User: The target is an L,D-TPase catalytic domain-containing protein from Paracoccaceae.

Target sequence: MMRPVLAFALMLALCLPAPSAQANINASSPEITQLLLDKSERTLYLLNGRTAVRKYRVDLGTNPEGHKRFRGDGRTPEGLYYITHRNPNSNFFLSLGISYPNAADRAHARRQGRDPGGDIFIHGRGARVQNPPPDWTRGCAAVTDSEMAEIFDLVRPGTPIFIKP

Starting nanobody, numbered sequentially along the chain: QWQLVESGGGLVQAGGSLRLSCTASGFTFSKAVIGWYRQTAGNEREWVALIFPGGFTEYADSVKGRFTISRDNAKNTVYLQMNSLKPEDTAVYYCTAFVPNPRRGTGEQYWGQGTPVTVSS

This is the structural model for those sequences.
Amino acid sequence: MMRPVLAFALMLALCLPAPSAQANINASSPEITQLLLDKSERTLYLLNGRTAVRKYRVDLGTNPEGHKRFRGDGRTPEGLYYITHRNPNSNFFLSLGISYPNAADRAHARRQGRDPGGDIFIHGRGARVQNPPPDWTRGCAAVTDSEMAEIFDLVRPGTPIFIKP
Amino acid sequence: QWQLVESGGGLVQAGGSLRLSCTASGFTFSKAVIGWYRQTAGNEREWVALIFPGGFTEYADSVKGRFTISRDNAKNTVYLQMNSLKPEDTAVYYCTAFVPNPRRGTGEQYWGQGTPVTVSS
């Protein structure tokens, strides 16, 4: 007459100590509500409401004064736009699209029988651009690769950007 | 559908003041970026002032210290207080609204019909 032996309760303390005093999961990246690109200052601001959260020196297009009108003019746009998309596979490391041309830009170019251009980004430098001169782009706003990694993490599509003369 | 309606333009002597208003109708005014542009005959529109939903403002260098932009979200209205007016401030003043759509990753920009301002010497 054999009774089954009760399975012994194994109290395995398999939970490793988790001294997560350094792991602060209640903190997150700051919210960015809009961007300001101040062309005359060569400065990109990432803002939350009235507060400048981040500030970066930028290079502009080779013709940095005035609003971009046409493909190939080397100008950086001015006015109200938004961030369109994120490209993690840019030749310039990382990039965020800017919504140039807008309806007014397209209408102006059409009245002149010209192409307004496009492909305006905020981007890094990538492996091939080292020690560039100031304002080296064809109209984009360029920062360093480390700065662009931070911007890429903080900024979402649909974020408004004002490009100030 | 929404509108932007400017008012408050007119004739004023140099050194005088005007207050422009822009009243919006539509459901997203509190989230809109609002601005003022101006245009003289034969020239492109020139940016004057801008105000974001959170109250951040920017001004063109030519008007800084003389013009003040403000908004009243309860009235769907933005104001441009123009002090110490100069003859070169003579233009048609346009209200603009940029309405972001973060869910779609897009935005739309809308324009009023303009209100003329003449500053005589």

Model: All structures and mutation effects here come from computational predictions, not measurements.

User: What does Leu50→Met + Pro100→Asn do to the binder?

Model: Predicted affinity decreases sharply, so the starting design remains the parent sequence. In CDR2, Met50 lies against target Leu80 and Phe162, as leucine does. In CDR3, Asn100 turns a glancing contact with target Gly158 into a hydrogen bond to its backbone. These contacts don't explain the loss.

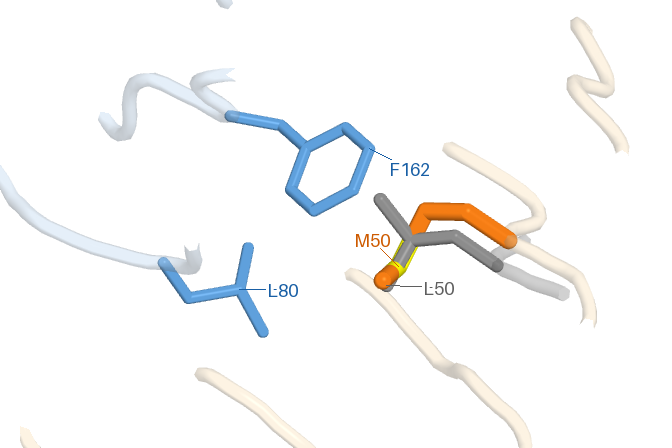
Leu50→Met beside target Leu80 and Phe162, with the old side chain gray, the new one orange and target residues blue. The close-ups each come from a single predicted structure, whose polar contacts are dashed; some don't hold up in repeat predictions, and the text doesn't count them.

User: And Pro100→Arg + Gly107→Ala?

Model: This pair is predicted to boost binding and joins the parent sequence. Unlike proline, Arg100 hydrogen-bonds to the backbone of target Pro157 and Gly158 and rests on Pro160. Ala107 sits against target Tyr82, which glycine only grazes. Binder Gly105 also gains a backbone hydrogen bond with target Gly158, and binder Glu44 a salt bridge with target Arg111. A snugger CDR3 may be responsible, though neither mutation can be credited alone.

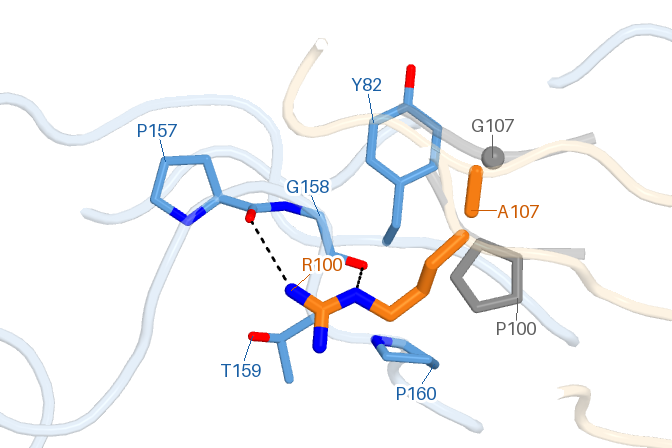
Pro100→Arg + Gly107→Ala with target Tyr82, Pro157, Gly158 and Pro160.

User: What about Phe52→Thr + Glu58→Ser?

Model: Predicted affinity decreases greatly, and the pair is dropped. In the parent sequence, these CDR2 residues both touch target Phe162, while Phe52 also meets target Gln34 and Glu58 forms a salt bridge with target Lys164. The variant cannot be placed reliably, perhaps because two small polar side chains cover too little surface.

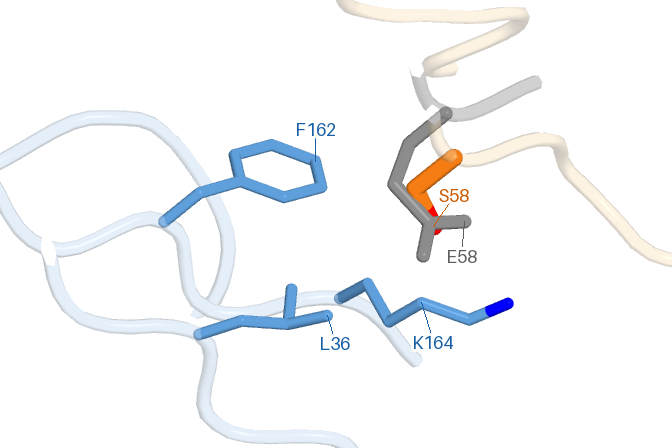
Glu58→Ser near target Leu36, Phe162 and Lys164.

User: How does Phe52→Ser + Gln109→Met fare?

Model: It is predicted to diminish binding severely and is not kept. Serine removes the ring lying against target Gln34 and Phe162, and methionine replaces a CDR3 glutamine that only brushes target Leu80. The resulting complex is too uncertain to show new contacts.

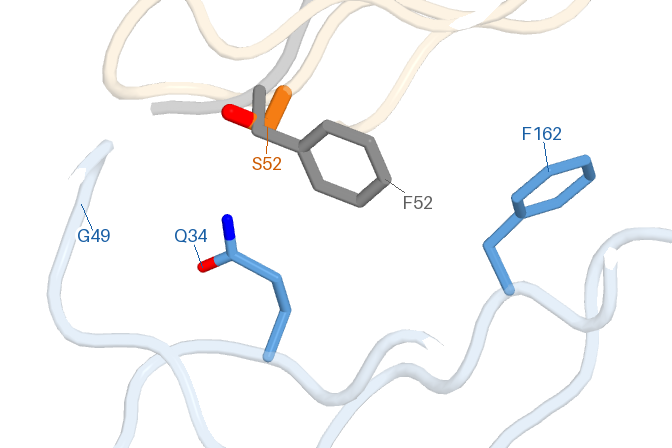
Phe52→Ser near target Gln34, Gly49 and Phe162.

User: What happens with Val33→Ile?

Model: Predicted affinity increases, and Ile33 enters the parent sequence. Valine at this CDR1 position touches target Pro160, whereas isoleucine reaches both Pro160 and Leu80. Its extra carbon probably fills this hydrophobic patch better. The gain comes despite lost contacts between binder Glu44, Phe52 and Arg100 and target Arg69, Phe162 and Pro157, respectively.

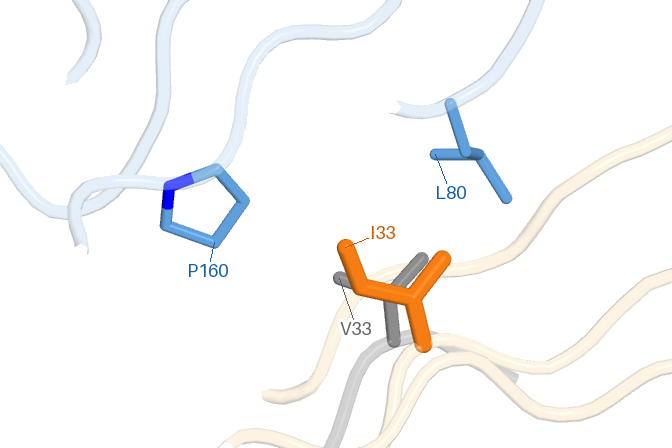
Val33→Ile with target Leu80 and Pro160.

User: And Gly54→Asp + Glu58→Tyr?

Model: There is a large decrease in predicted affinity, so the parent sequence stands. Binder Gly54 skims target Arg50, while Glu58 touches target Leu36 and pairs with target Lys164. Added charge or bulk in CDR2 may fit poorly, but the variant has no dependable pose to confirm that.

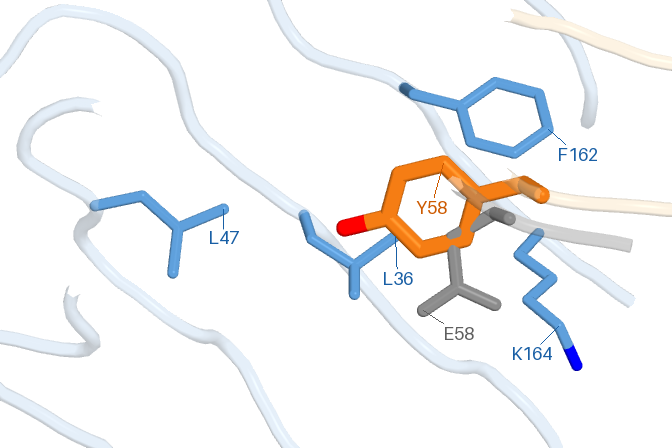
Glu58→Tyr among target Leu36, Leu47, Phe162 and Lys164.

User: What does Phe52→Leu do by itself?

Model: It is predicted to diminish binding greatly and is discarded. Phe52 rests on target Gln34, and with leucine the binder's placement becomes uncertain. Hydrophobicity alone seems insufficient here, and the ring's reach or flat shape may matter.

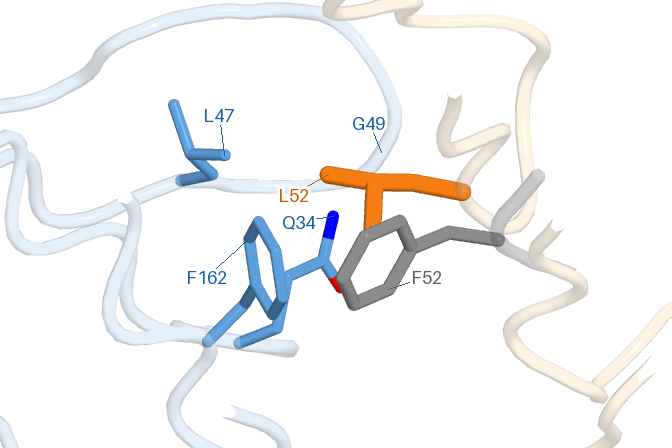
Phe52→Leu near target Gln34, Leu47 and Phe162.

User: How about Phe98→Asp?

Model: Predicted affinity decreases, so Phe98 stays. This CDR3 ring spans target Leu80, Tyr81 and Tyr82, while aspartate reaches only Leu80, and several contacts shift elsewhere. A short, charged side chain probably suits this largely nonpolar surface poorly.

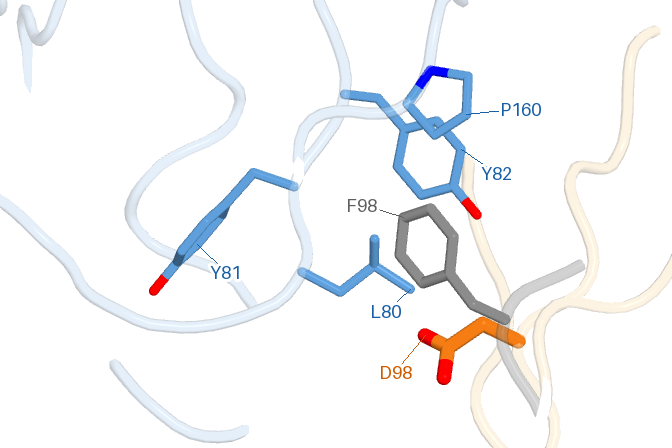
Phe98→Asp with target Leu80, Tyr81, Tyr82 and Pro160.

User: And Phe52→Met?

Model: This step is predicted to diminish binding, though less than leucine does, and is not carried forward. Methionine keeps the contact with target Gln34 and adds Leu47, so the contacts alone don't explain the decline. A long, flexible chain may be only a partial substitute for a rigid ring.

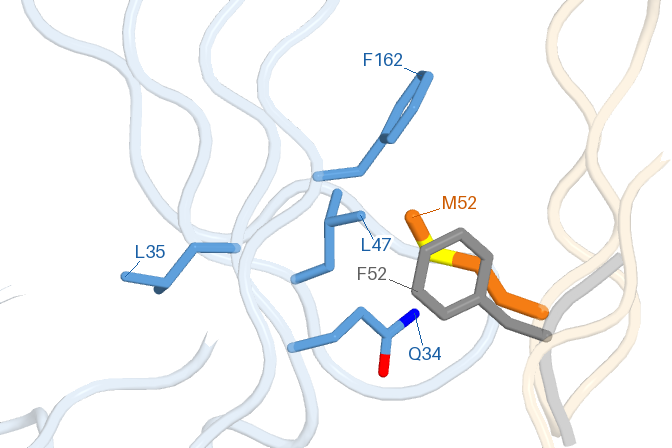
Phe52→Met near target Gln34, Leu47 and Phe162.

User: What comes of Phe56→Gln + Thr106→Ile?

Model: Predicted affinity decreases steeply, leaving the parent sequence unchanged. Phe56 in CDR2 lies against target Leu36, Leu47 and Arg50, and Thr106 in CDR3 against target Tyr82. The variant sits differently, with Gln56 hydrogen-bonded to target Arg86 and Ile106 lacking a consistent partner. Either mutation could cause the shift.

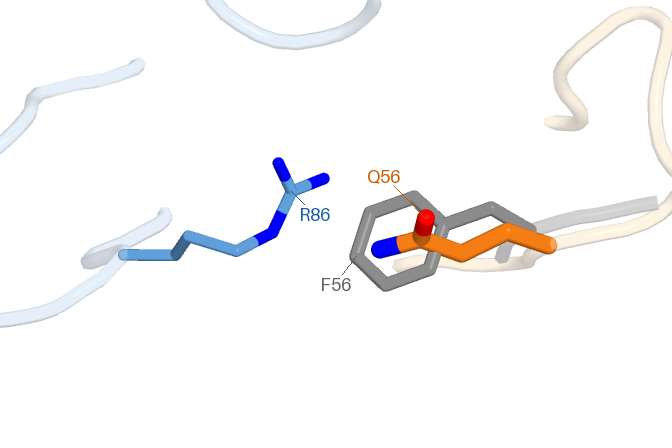
Phe56→Gln with target Arg86, the old binder overlaid on the new pose.

User: What about Phe56→Leu + Glu58→Leu?

Model: Together they are predicted to boost binding, and both join the parent sequence. Leu56 keeps only target Arg50 among the ring's partners. Leu58 gives up the salt bridge to target Lys164, stays on target Leu36 and adds Phe162. Nonpolar packing may more than repay the lost charge pair, but this step doesn't separate the mutations.

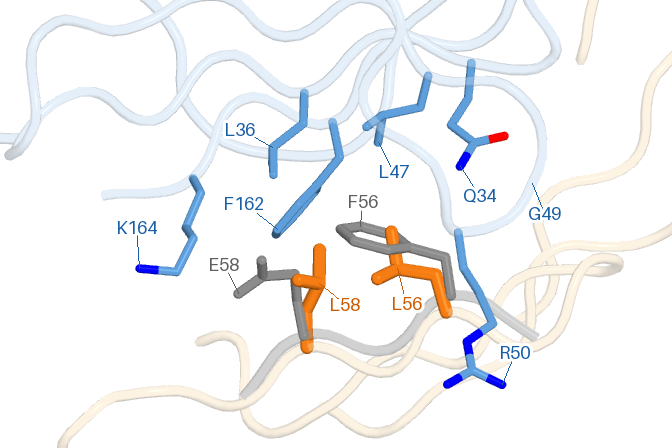
Phe56→Leu + Glu58→Leu with target Leu36, Arg50, Phe162 and Lys164.

User: And Leu50→Met + Phe98→Arg?

Model: Predicted affinity decreases drastically, and neither is kept. Leu50 normally contacts target Leu80 and Phe162, and Phe98 covers target Leu80, Tyr81, Tyr82 and Pro160. No trustworthy arrangement emerges for the variant. Charge at 98 may again be unwelcome, although Met50 also appears in an earlier large loss.

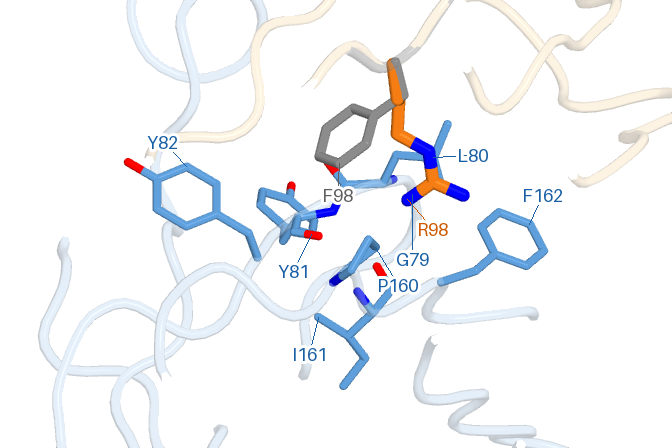
Phe98→Arg near target Leu80, Tyr81, Tyr82 and Pro160, the variant overlaid on the earlier design's pose.

User: What does Ile33→Val + Ala107→Gly do?

Model: Restoring these starting residues is predicted to diminish binding, so Ile33 and Ala107 remain. Val33 holds target Leu80 but loses Pro160, and Gly107 scarcely reaches target Tyr82. Each mutation removes a single carbon, which probably loosens the fit.

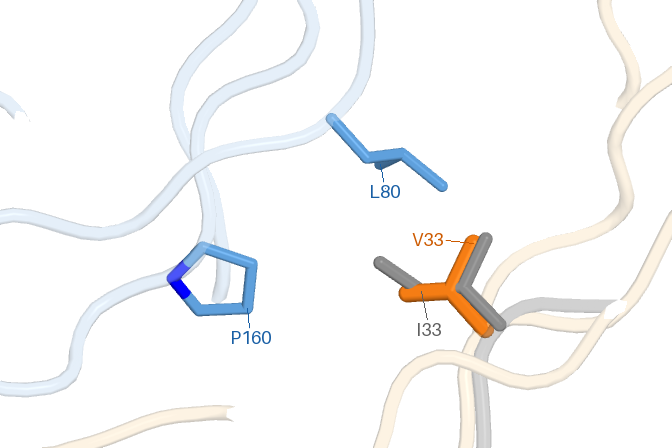
Ile33→Val beside target Leu80 and Pro160.

User: How does Ile33→Leu + Arg100→Lys turn out?

Model: Predicted affinity decreases sharply, and the pair is set aside. Both new residues still touch target Pro160, but Leu33 loses target Leu80 and Lys100 lacks arginine's hydrogen bond to target Gly158. Even chemically conservative mutations can apparently upset the fit.

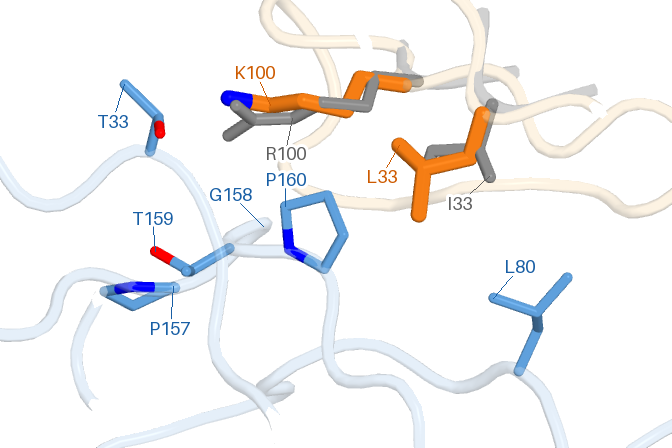
Ile33→Leu + Arg100→Lys with target Leu80, Gly158 and Pro160.

User: And Ile33→Thr + Thr106→Ile?

Model: This combination is predicted to diminish binding greatly and is dropped. Ile106 keeps threonine's contact with target Tyr82, but Thr33 only grazes target Leu80, and both it and binder Arg100 lose target Pro160. A smaller, polar residue at 33 is a plausible cause, though Ile106 also features in another large loss.

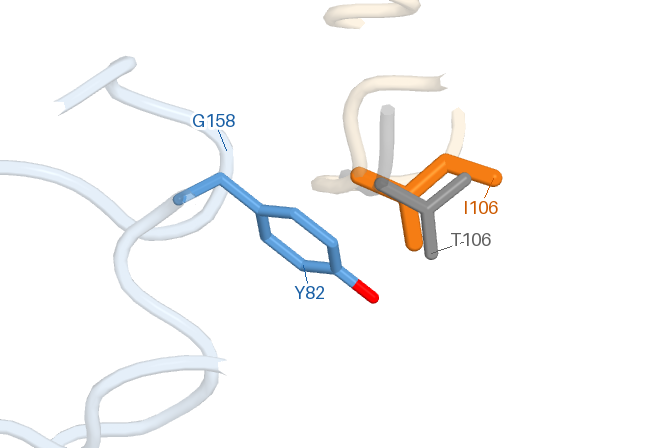
Thr106→Ile near target Tyr82 and Gly158.

User: What happens with Arg100→Met?

Model: Predicted affinity is essentially unchanged, and the parent sequence keeps arginine. Methionine still rests on target Pro160, while the hydrogen bonds from binder positions 100 and 105 to target Gly158 disappear. Those bonds and the positive charge therefore seem dispensable.

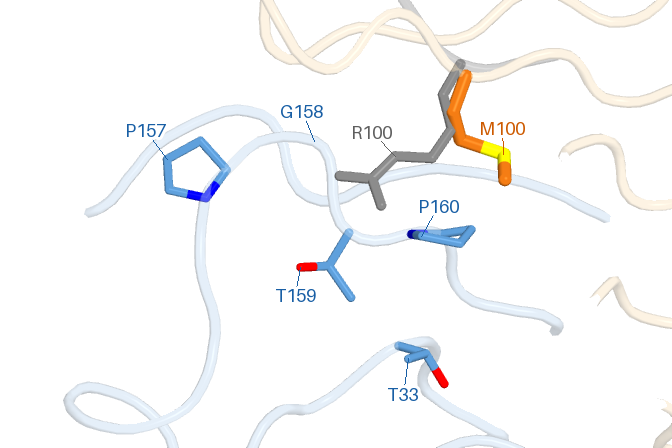
Arg100→Met with target Pro157, Gly158 and Pro160.

User: And Arg100→Tyr?

Model: Predicted binding holds about level, so Arg100 stays. Tyrosine leans on target Gly158 instead of Pro160. Both hydrogen bonds to Gly158 vanish, as do binder Glu44's contacts with target His108 and Arg111. This tolerance hints that Leu33 drives the loss seen with Lys100, though neither is tested alone.

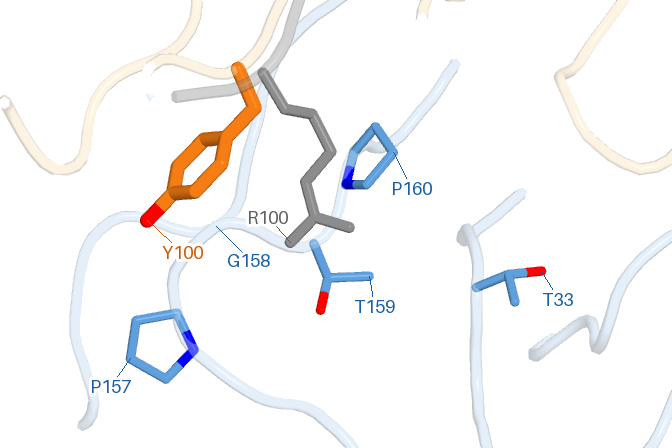
Arg100→Tyr with target Pro157, Gly158 and Pro160.

User: Which design is best overall?

Model: The one carrying Val33→Ile + Phe56→Leu + Glu58→Leu + Pro100→Arg + Gly107→Ala. Its predicted affinity is far above the starting design's, and its interface is modelled with confidence.

Its sequence: QWQLVESGGGLVQAGGSLRLSCTASGFTFSKAIIGWYRQTAGNEREWVALIFPGGLTLYADSVKGRFTISRDNAKNTVYLQMNSLKPEDTAVYYCTAFVRNPRRGTAEQYWGQGTPVTVSS

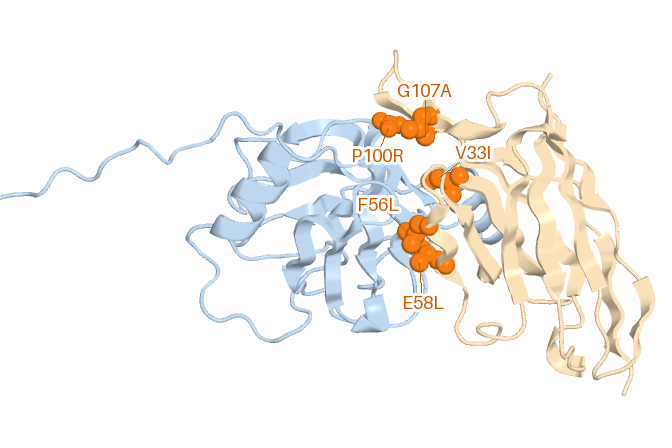
The whole final complex, with the target pale blue, the binder pale orange and side chains that differ from the start as orange spheres.

User: What does this target want from a binder?

Model: The predictions favor closely fitted nonpolar side chains over target Leu80, Tyr82, Pro160 and Phe162. Single mutations give the clearest support to three binder residues: Ile33 bridging target Leu80 and Pro160, Phe98 covering target Leu80 through Tyr82, and Phe52 lying against target Gln34.

Paired mutations support leucines at binder positions 50, 56 and 58, along with Thr106 and Ala107 against target Tyr82. Binder position 100 accepts arginine, methionine or tyrosine. In the framework, Trp47 rests on target Phe162 and Glu44 pairs with target Arg111, but neither is tested by mutation.

The predictions disfavor charge at binder position 98, replacing the ring at 52, and combinations that shorten or reshape Ile33. Overall, they appear to reward well-shaped packing more than any particular salt bridge or hydrogen bond.